Engineer: What is the target?

Analyst: A winged helix-turn-helix transcriptional regulator from Myxococcia, or possibly one domain of it. The binder is an 89-residue minibinder.

Engineer: The target sequence is MPIKCDPPETDRGRIKRWKKTMKFTPDLDERAALLDVVAQSTRLRLFYLLDQLGEVCVCDLAEILGVTQSAVSQQLAKFKAYGLVAARRDNQTLFYRLSDGADVKLLRRVALAGLETQP

The starting binder is PEEGARRLAEEILRELLERPRLRAQSEAVEEYGREEGIDLAREMRRALAEAVEEARRRGLSVRDAVHRALLAFFKGVLERQEARQRARQ

Backbone model:
Amino acid sequence: MPIKCDPPETDRGRIKRWKKTMKFTPDLDERAALLDVVAQSTRLRLFYLLDQLGEVCVCDLAEILGVTQSAVSQQLAKFKAYGLVAARRDNQTLFYRLSDGADVKLLRRVALAGLETQP
Amino acid sequence: PEEGARRLAEEILRELLERPRLRAQSEAVEEYGREEGIDLAREMRRALAEAVEEARRRGLSVRDAVHRALLAFFKGVLERQEARQRARQ
């Protein structure tokens, strides 16, 4: 049998009211841009490592990820532009950590929940 | 863009930049502009003012239009920065 869309009359009134009053605000677009930061495998792995290791230097991140320090620094610059990390310099070494904020809390919940941690 | 549109866009921008994540993006864009010798602040203000004028013509929310234009501007600049860094490696 073909699928039909034949809702009751009262449901049509509800949908019309929703359409009349509902607005897609740019807050949704802003949220999508934030989620997009971690929607790529390389950046999600970086976010995961920062979550698991806490404060970490660029050299250790590069070693674990198997990429150059320049590649890691480029990804960290994107996280910094979205307010997701804070940097601390100790002599010529840069250390990074996830920021303490609502965006990081959100990303932990939506991107990392249910993933097993490594001891 | 009209002077009134520029003033309104600046007012809305000031409010939007109270959000820490948008302020961080603004700072990153400014730093990139300084490194490249490009007046990105001027380009941003022009894009936002144009968004105000278009929203008025279409009867759309001016605040929403400025907000969306800002997000698009930040995304575009940061993507250019990433592409340039890859090309130098």
């Amino acid at each position: 049998m073909p699928i039909k869309c034949d809702p009751p009359e009262t449901d049509r009134g509800r949908i019309k009211r929703w359409k009349k009053t509902m607005k897609f605000t740019p807050d949704l677009d802003e949220r999508a841009a934030l989620l997009d930061v971690v929607a790529q495998s390389t950046r999600l792995r970086l976010f995961y490592l920062l979550d698991q290791l806490g404060e970490v230097c660029v050299c250790d991140l590069a070693e674990i990820l198997g990429v150059t320090q320049s590649a890691v620094s480029q990804q960290l610059a994107k996280f910094k532009a979205y307010g997701l990390v804070a940097a601390r310099r100790d002599n010529q070494t840069l250390f990074y950590r996830l920021s303490d904020g609502a965006d990081v809390k959100l990303l932990r919940r939506v991107a990392l929940a249910g993933l097993e941690t490594q001891p | 863009p009209e002077e009134g549109a520029r003033r309104l866009a600046e007012e809305i921008l000031r409010e939007l930049l109270e959000r820490p994540r948008l302020r961080a993006q603004s700072e990153a864009v400014e730093e990139y502009g300084r490194e490249e010798g490009i007046d990105l602040a001027r380009e941003m203000r022009r894009a936002l003012a144009e968004a105000v004028e278009e929203a008025r013509r279409r009867g759309l929310s001016v605040r929403d239009a400025v907000h969306r234009a800002l997000l698009a501007f930040f995304k575009g600049v940061l993507e250019r920065q990433e592409a340039r860094q890859r090309a130098r490696q």

Where is the site?

Analyst: One part of it is acidic, with the target's Asp27, Asp29 and Glu30 following Pro26, and Asp103 nearby. The other is a helical stretch from Ser70 to Tyr82, including Lys78 and Ala81. The binder meets them with helices 2 and 4 and adjoining loops. All the structures are computed, as is every verdict on binding; nothing is measured.

Engineer: The first step is R68S, in binder helix 4. What happens?

Analyst: Predicted binding is stronger. The arginine lies against the target's Pro26, hydrogen-bonds to the Phe24 backbone and forms a salt bridge with Asp29, whereas serine only grazes Pro26. Lost contacts don't explain a gain, though a long side chain may be costly to fit here. This becomes the running best.

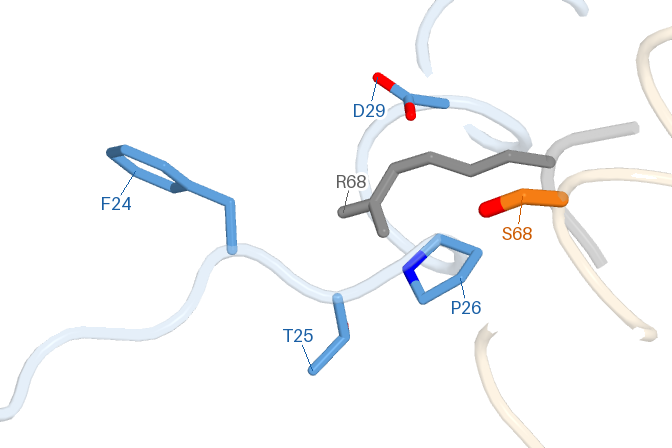
R68S near the target's Phe24, Thr25, Pro26 and Asp29, with the old side chain gray, the new one orange and target residues blue. The close-ups each come from a single predicted structure, whose polar contacts are dashed; a bond that most other predictions lack is treated as absent in the text.

Engineer: What about L78M, further along that helix?

Analyst: The modelled interface deteriorates sharply, so leucine stays. Both side chains rest on the target's Ala81, while the binder's Arg21 trades its packing against Asp103 for Tyr82. That hardly explains the drop; perhaps flexible methionine fills the space less well than branched leucine.

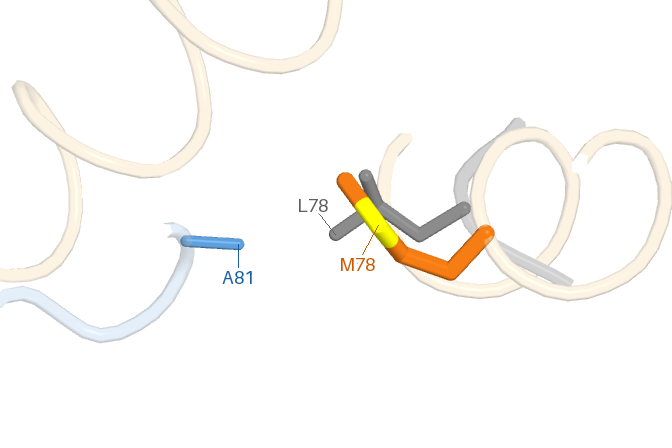
L78M beside the target's Ala81.

Engineer: And Q25E, L71R, L78Y and E82D together?

Analyst: Predicted binding is much weaker, and the binder has no reliable placement. In the running best, Gln25 meets the target's Ala81 and Tyr82, Leu71 covers Asp29 and Glu30, Leu78 touches Ala81, and Glu82 pairs with Lys78. With all these changed, no single mutation can be blamed, and none is kept.

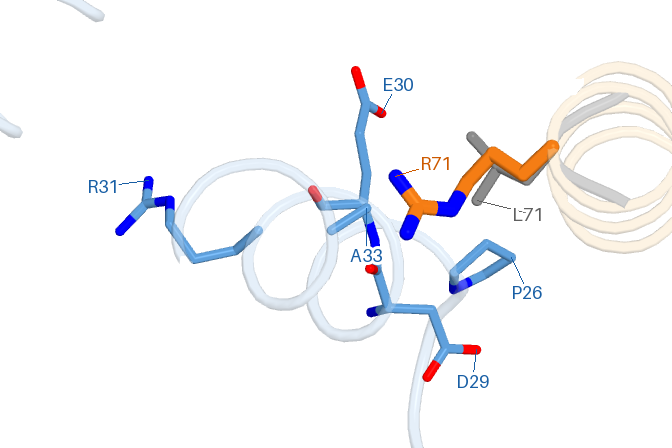
L71R, laid onto the earlier design's pose, with the target's Pro26, Asp29, Glu30, Arg31 and Ala33.

Engineer: How does R21N fare, in helix 2?

Analyst: The modelled interface improves, making this the running best. Arginine's salt bridges to the target's Glu30 and Asp103 give way to a hydrogen bond from asparagine to Glu30. The binder's Ala24 gains contact with Tyr82, while Leu78 leaves Ala81. The shorter side chain plausibly lets helix 2 settle more snugly.

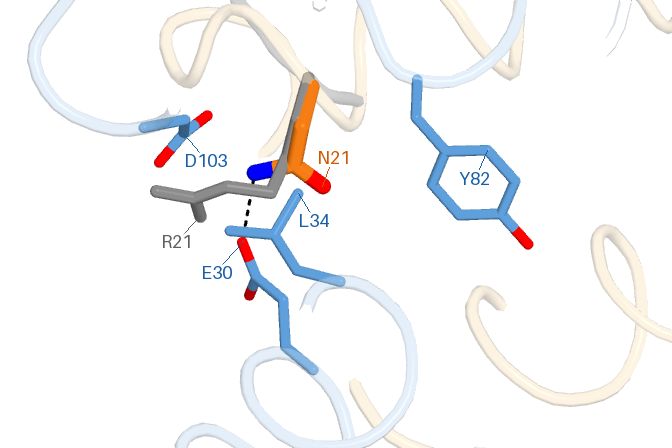
R21N with the target's Glu30, Leu34, Tyr82 and Asp103.

Engineer: What does E2S do, in the opening loop?

Analyst: Predicted binding is essentially unchanged. Neither glutamate nor serine keeps in touch with the target, which fits that result. The running best stands.

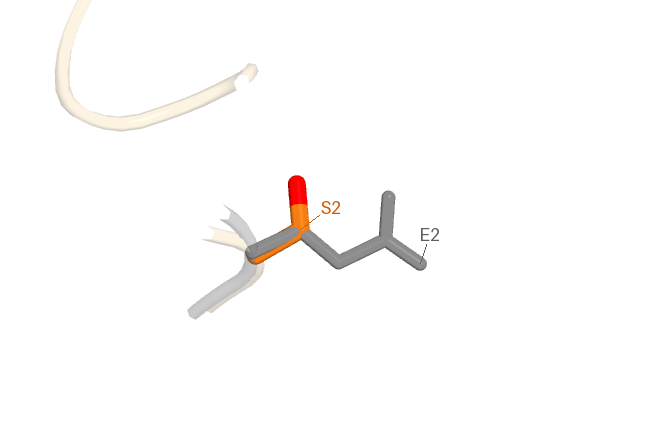
E2S, with no target residue close enough to draw.

Engineer: Next is A24Q, in helix 2.

Analyst: It makes predicted binding far weaker and is dropped. Alanine sits against the target's Tyr82, but glutamine lies against Gly83 instead. The binder's Leu78 and Gln85 pick up Ala81 and Gln74, without compensating. A small methyl group seems to suit the spot beside the ring better than a long polar chain.

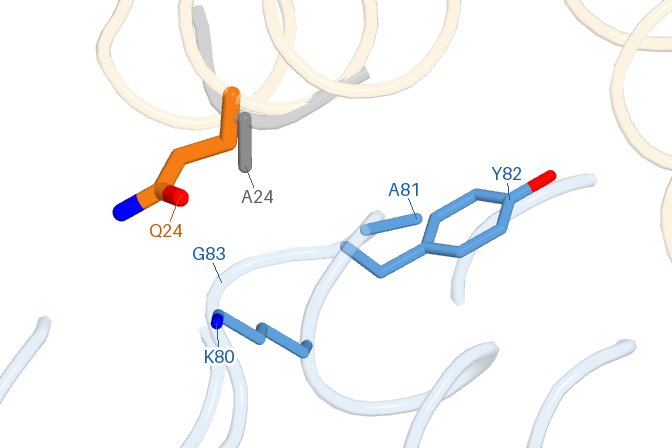
A24Q with the target's Lys80, Ala81, Tyr82 and Gly83.

Engineer: And R46E, in helix 3?

Analyst: The modelled interface deteriorates badly, so the running best is unchanged. Neither residue has a lasting contact with the target, and the contacts leave this charge reversal's effect unexplained.

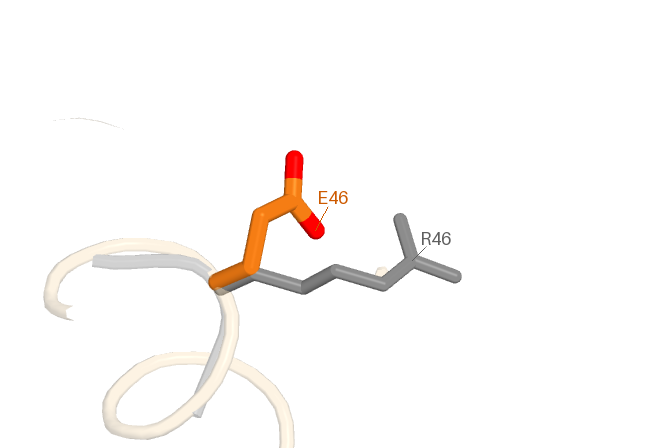
R46E, with no target residue within drawing range.

Engineer: What if E2S and R46E come with G76A and Q81H?

Analyst: Predicted binding is stronger, and all four enter the running best. None of these positions holds a contact with the target before or after, but the binder's Leu71 now also reaches Pro26. Alanine favors a helix more than glycine does, so G76A might steady helix 4, although neither it nor Q81H is isolated. Since E2S alone is neutral and R46E alone unfavorable, context evidently matters.

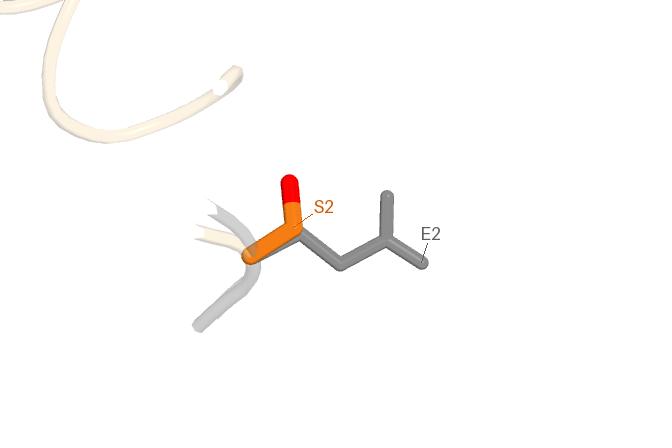
E2S, with no target residue near enough to show.

Engineer: How about N21Q, Q25N, D64L and Q89M?

Analyst: The modelled interface deteriorates severely, leaving no dependable arrangement, and the set is discarded. In the running best, Asn21 and Gln89 hydrogen-bond to the target's Glu30 and Ser70, Gln25 makes a backbone hydrogen bond with Ala81, and Asp64 touches Pro26. Changing amide lengths and removing polar groups could upset these, but the effects can't be separated.

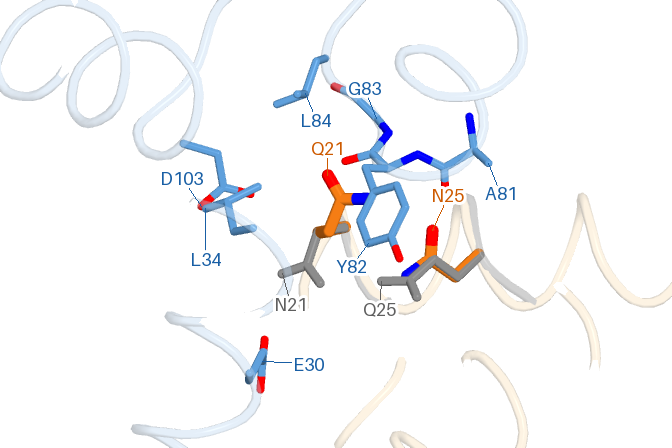
N21Q and Q25N, laid onto the earlier design's pose, with the target's Glu30, Leu34, Ala81, Tyr82, Gly83, Leu84 and Asp103.

Engineer: What comes of Y32L, in helix 2?

Analyst: Weaker predicted binding, so tyrosine stays. It brushes the target's Ala77 and Ala81, while leucine keeps hold of neither. The ring's extra reach may help cover the edge of the site.

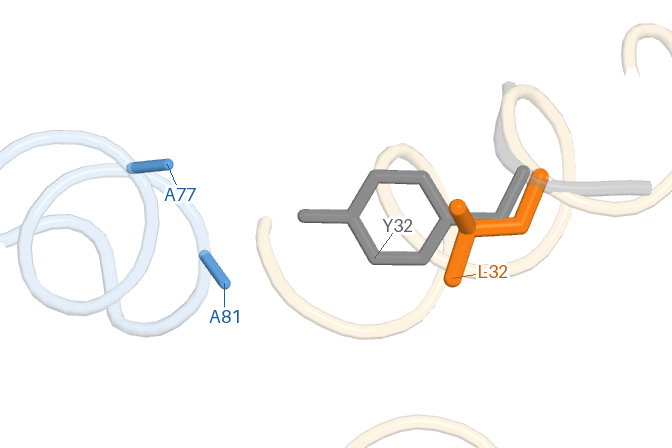
Y32L near the target's Ala77 and Ala81.

Engineer: And A24E?

Analyst: Predicted binding is far weaker, and alanine is retained. Its contact with the target's Tyr82 gives way to a complex too uncertain to interpret. Glutamate and glutamine both fare poorly here, suggesting that size or polarity is the problem, beyond charge alone.

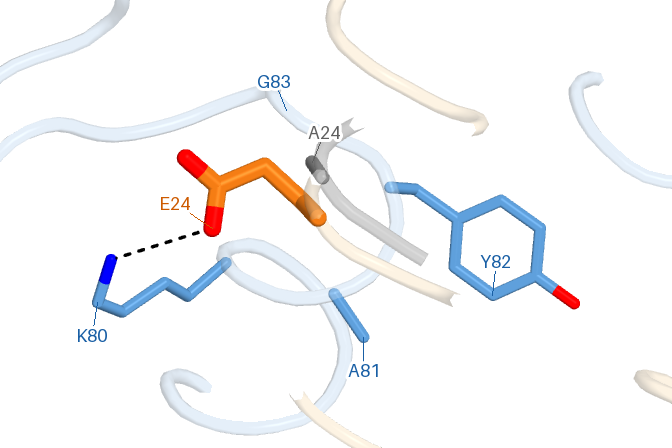
A24E with the target's Lys80, Ala81, Tyr82 and Gly83.

Engineer: This step combines N21R, D64Y, S68Y and F73Y.

Analyst: The modelled interface deteriorates greatly, and none is kept. Arg21 restores the salt bridges to the target's Glu30 and Asp103. Tyr64 and Tyr68 both lie against Thr25 and Pro26, with Tyr68 also on Asp29, while position 73 remains off the interface. However, the binder's Ala24 loses Tyr82 and His67 loses Asp27. Added bulk may displace the helices, consistent with the earlier gains from shortening 21 and 68, but no one mutation is singled out.

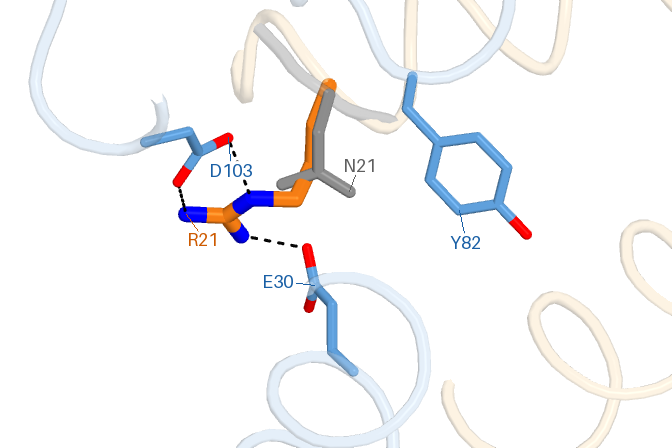
N21R with the target's Glu30, Tyr82 and Asp103.

Engineer: What does L71F do, in helix 4?

Analyst: Predicted binding becomes much weaker, so leucine remains. It spans the target's Pro26, Asp29 and Glu30; phenylalanine keeps the acidic pair but swaps Pro26 for Ala33. The binder's His67 leans onto Glu30 and leaves Asp27, and both Ala24 and Gln25 lose Tyr82. The ring appears to shift the whole fit.

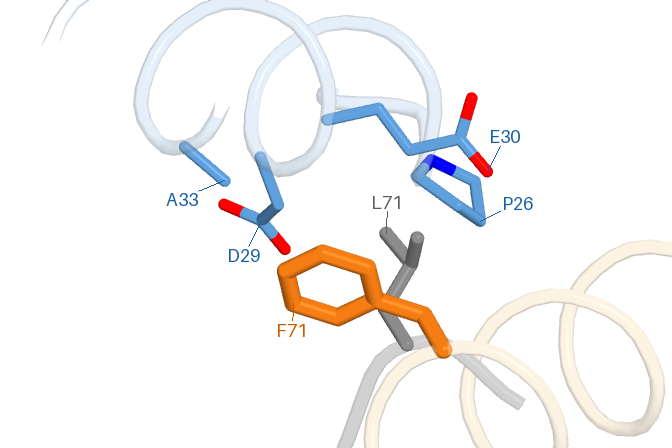
L71F with the target's Pro26, Asp29, Glu30 and Ala33.

Engineer: And L71V?

Analyst: Here too the modelled interface deteriorates heavily, and the running best holds. Valine touches the target's Asp29 and Glu30 but misses Pro26. The binder's Ser68 gains a hydrogen bond to Asp29, and Lys75 a salt bridge to Asp36. Yet His67 again shifts from Asp27 toward Glu30, Ala24 loses Tyr82, and Glu82 no longer lies against Lys78. With larger and smaller replacements both unfavorable, leucine's shape probably matters.

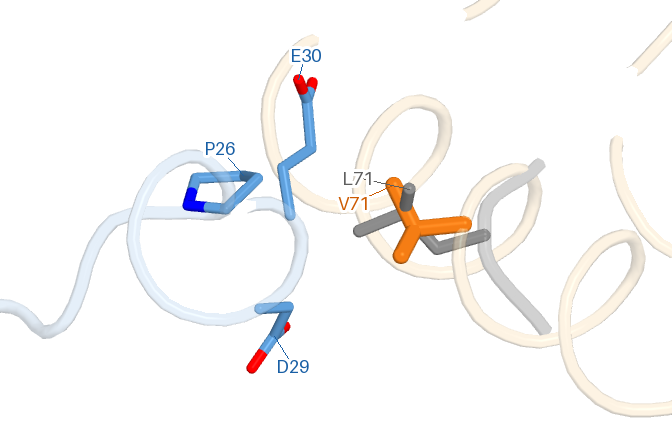
L71V with the target's Pro26, Asp29 and Glu30.

Engineer: How does L22R turn out, in helix 2?

Analyst: It gives far weaker predicted binding and is set aside. Leucine rests against the target's Glu30, whereas arginine forms salt bridges with Asp27 and Glu30. The binder's Arg19 loses those very bridges, and Ala24 loses Tyr82, although Phe74 gains Ala81 and Tyr82. The new arginine seems to compete with the existing one for the same carboxylates.

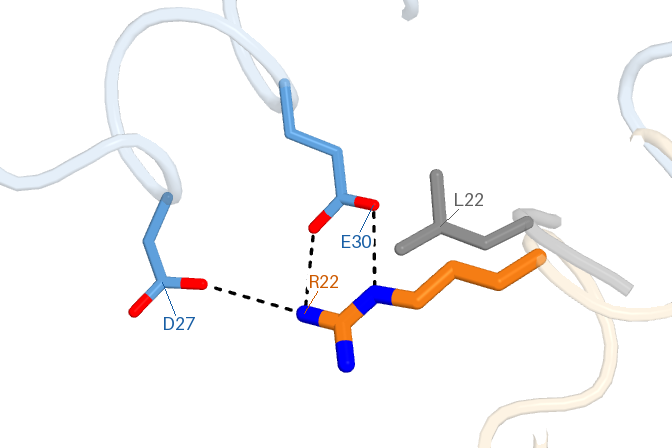
L22R with the target's Asp27 and Glu30.

Engineer: What about R19D, D64E, Q85G and R86F?

Analyst: The modelled interface deteriorates drastically, with no trustworthy docking, so all are dropped. In the running best, Arg19 bridges to the target's Asp27 and Glu30, Asp64 touches Pro26, and Gln85 and Arg86 skim Gln74. Aspartate at 19 would probably repel those acids, and glycine could loosen helix 4, but their shares are unknown.

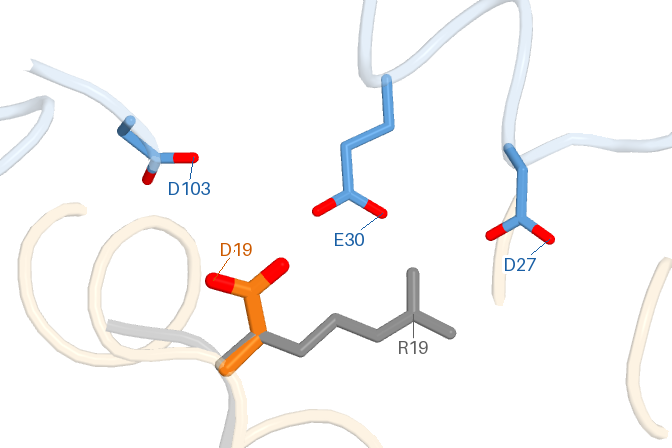
R19D, laid onto the earlier design's pose, with the target's Asp27, Glu30 and Asp103.

Engineer: And R19P, in the loop before helix 2?

Analyst: Predicted binding is much weaker, so arginine stays. Its salt bridges to the target's Asp27 and Glu30 vanish, and proline offers no contact in return. The binder's Ala24 and Glu82 lose their packing against Tyr82 and Lys78, while Gln85 settles on Gln74. Losing the positive charge is a likely cause, though proline also constrains the backbone.

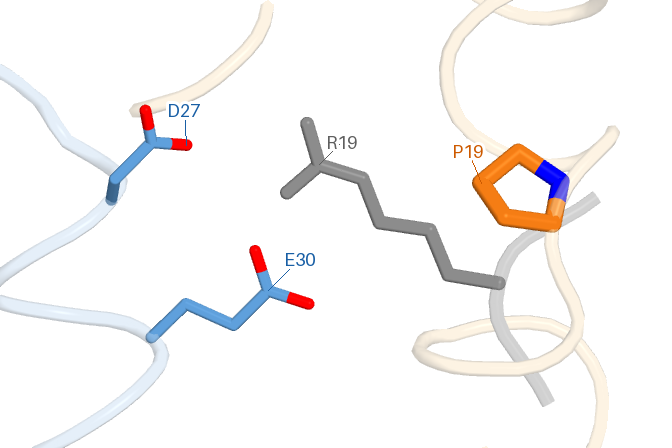
R19P with the target's Asp27 and Glu30.

Engineer: Which design is best overall?

Analyst: The one carrying E2S, R21N, R46E, S68 in place of arginine, G76A and Q81H. Its predicted binding is far stronger than the start's, and its interface is modelled with confidence. The sequence is PSEGARRLAEEILRELLERPNLRAQSEAVEEYGREEGIDLAREMREALAEAVEEARRRGLSVRDAVHSALLAFFKAVLERHEARQRARQ

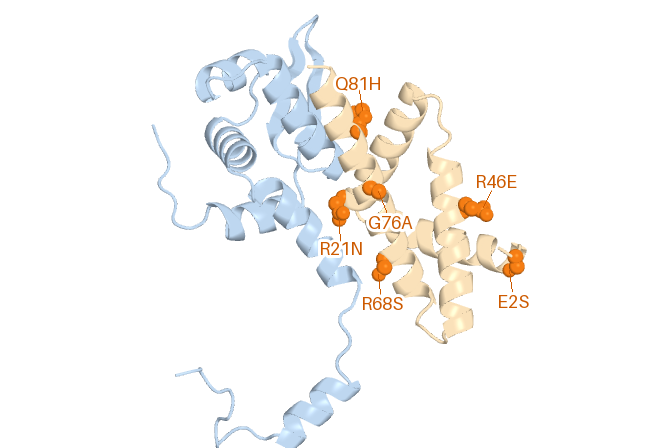
The whole final complex, with the target pale blue, the binder pale orange and side chains that differ from the start as orange spheres.

Engineer: So what does this target want from a binder?

Analyst: At the acidic patch, the predictions favor arginine at binder position 19, pairing with the target's Asp27 and Glu30, and asparagine at 21, hydrogen-bonding to Glu30. They favor leucines at 22 and 71 against that patch, with Leu71 also reaching Pro26, and a small serine at 68. His67 and Asp64 complete this side, though neither is varied alone.

Around the target's Ala81 and Tyr82, they favor alanine at binder position 24, tyrosine at 32 and leucine at 78, alongside Gln25 and Ala28. The binder's Glu82 and Gln89 add polar links to Lys78 and Ser70, also untested individually.

The predictions disfavor long polar side chains at 24, a competing arginine at 22, giving up Arg19, and swapping leucine for methionine at 78 or for phenylalanine or valine at 71. Extra salt bridges count for little in these models when they disturb the close fit across both parts of the site.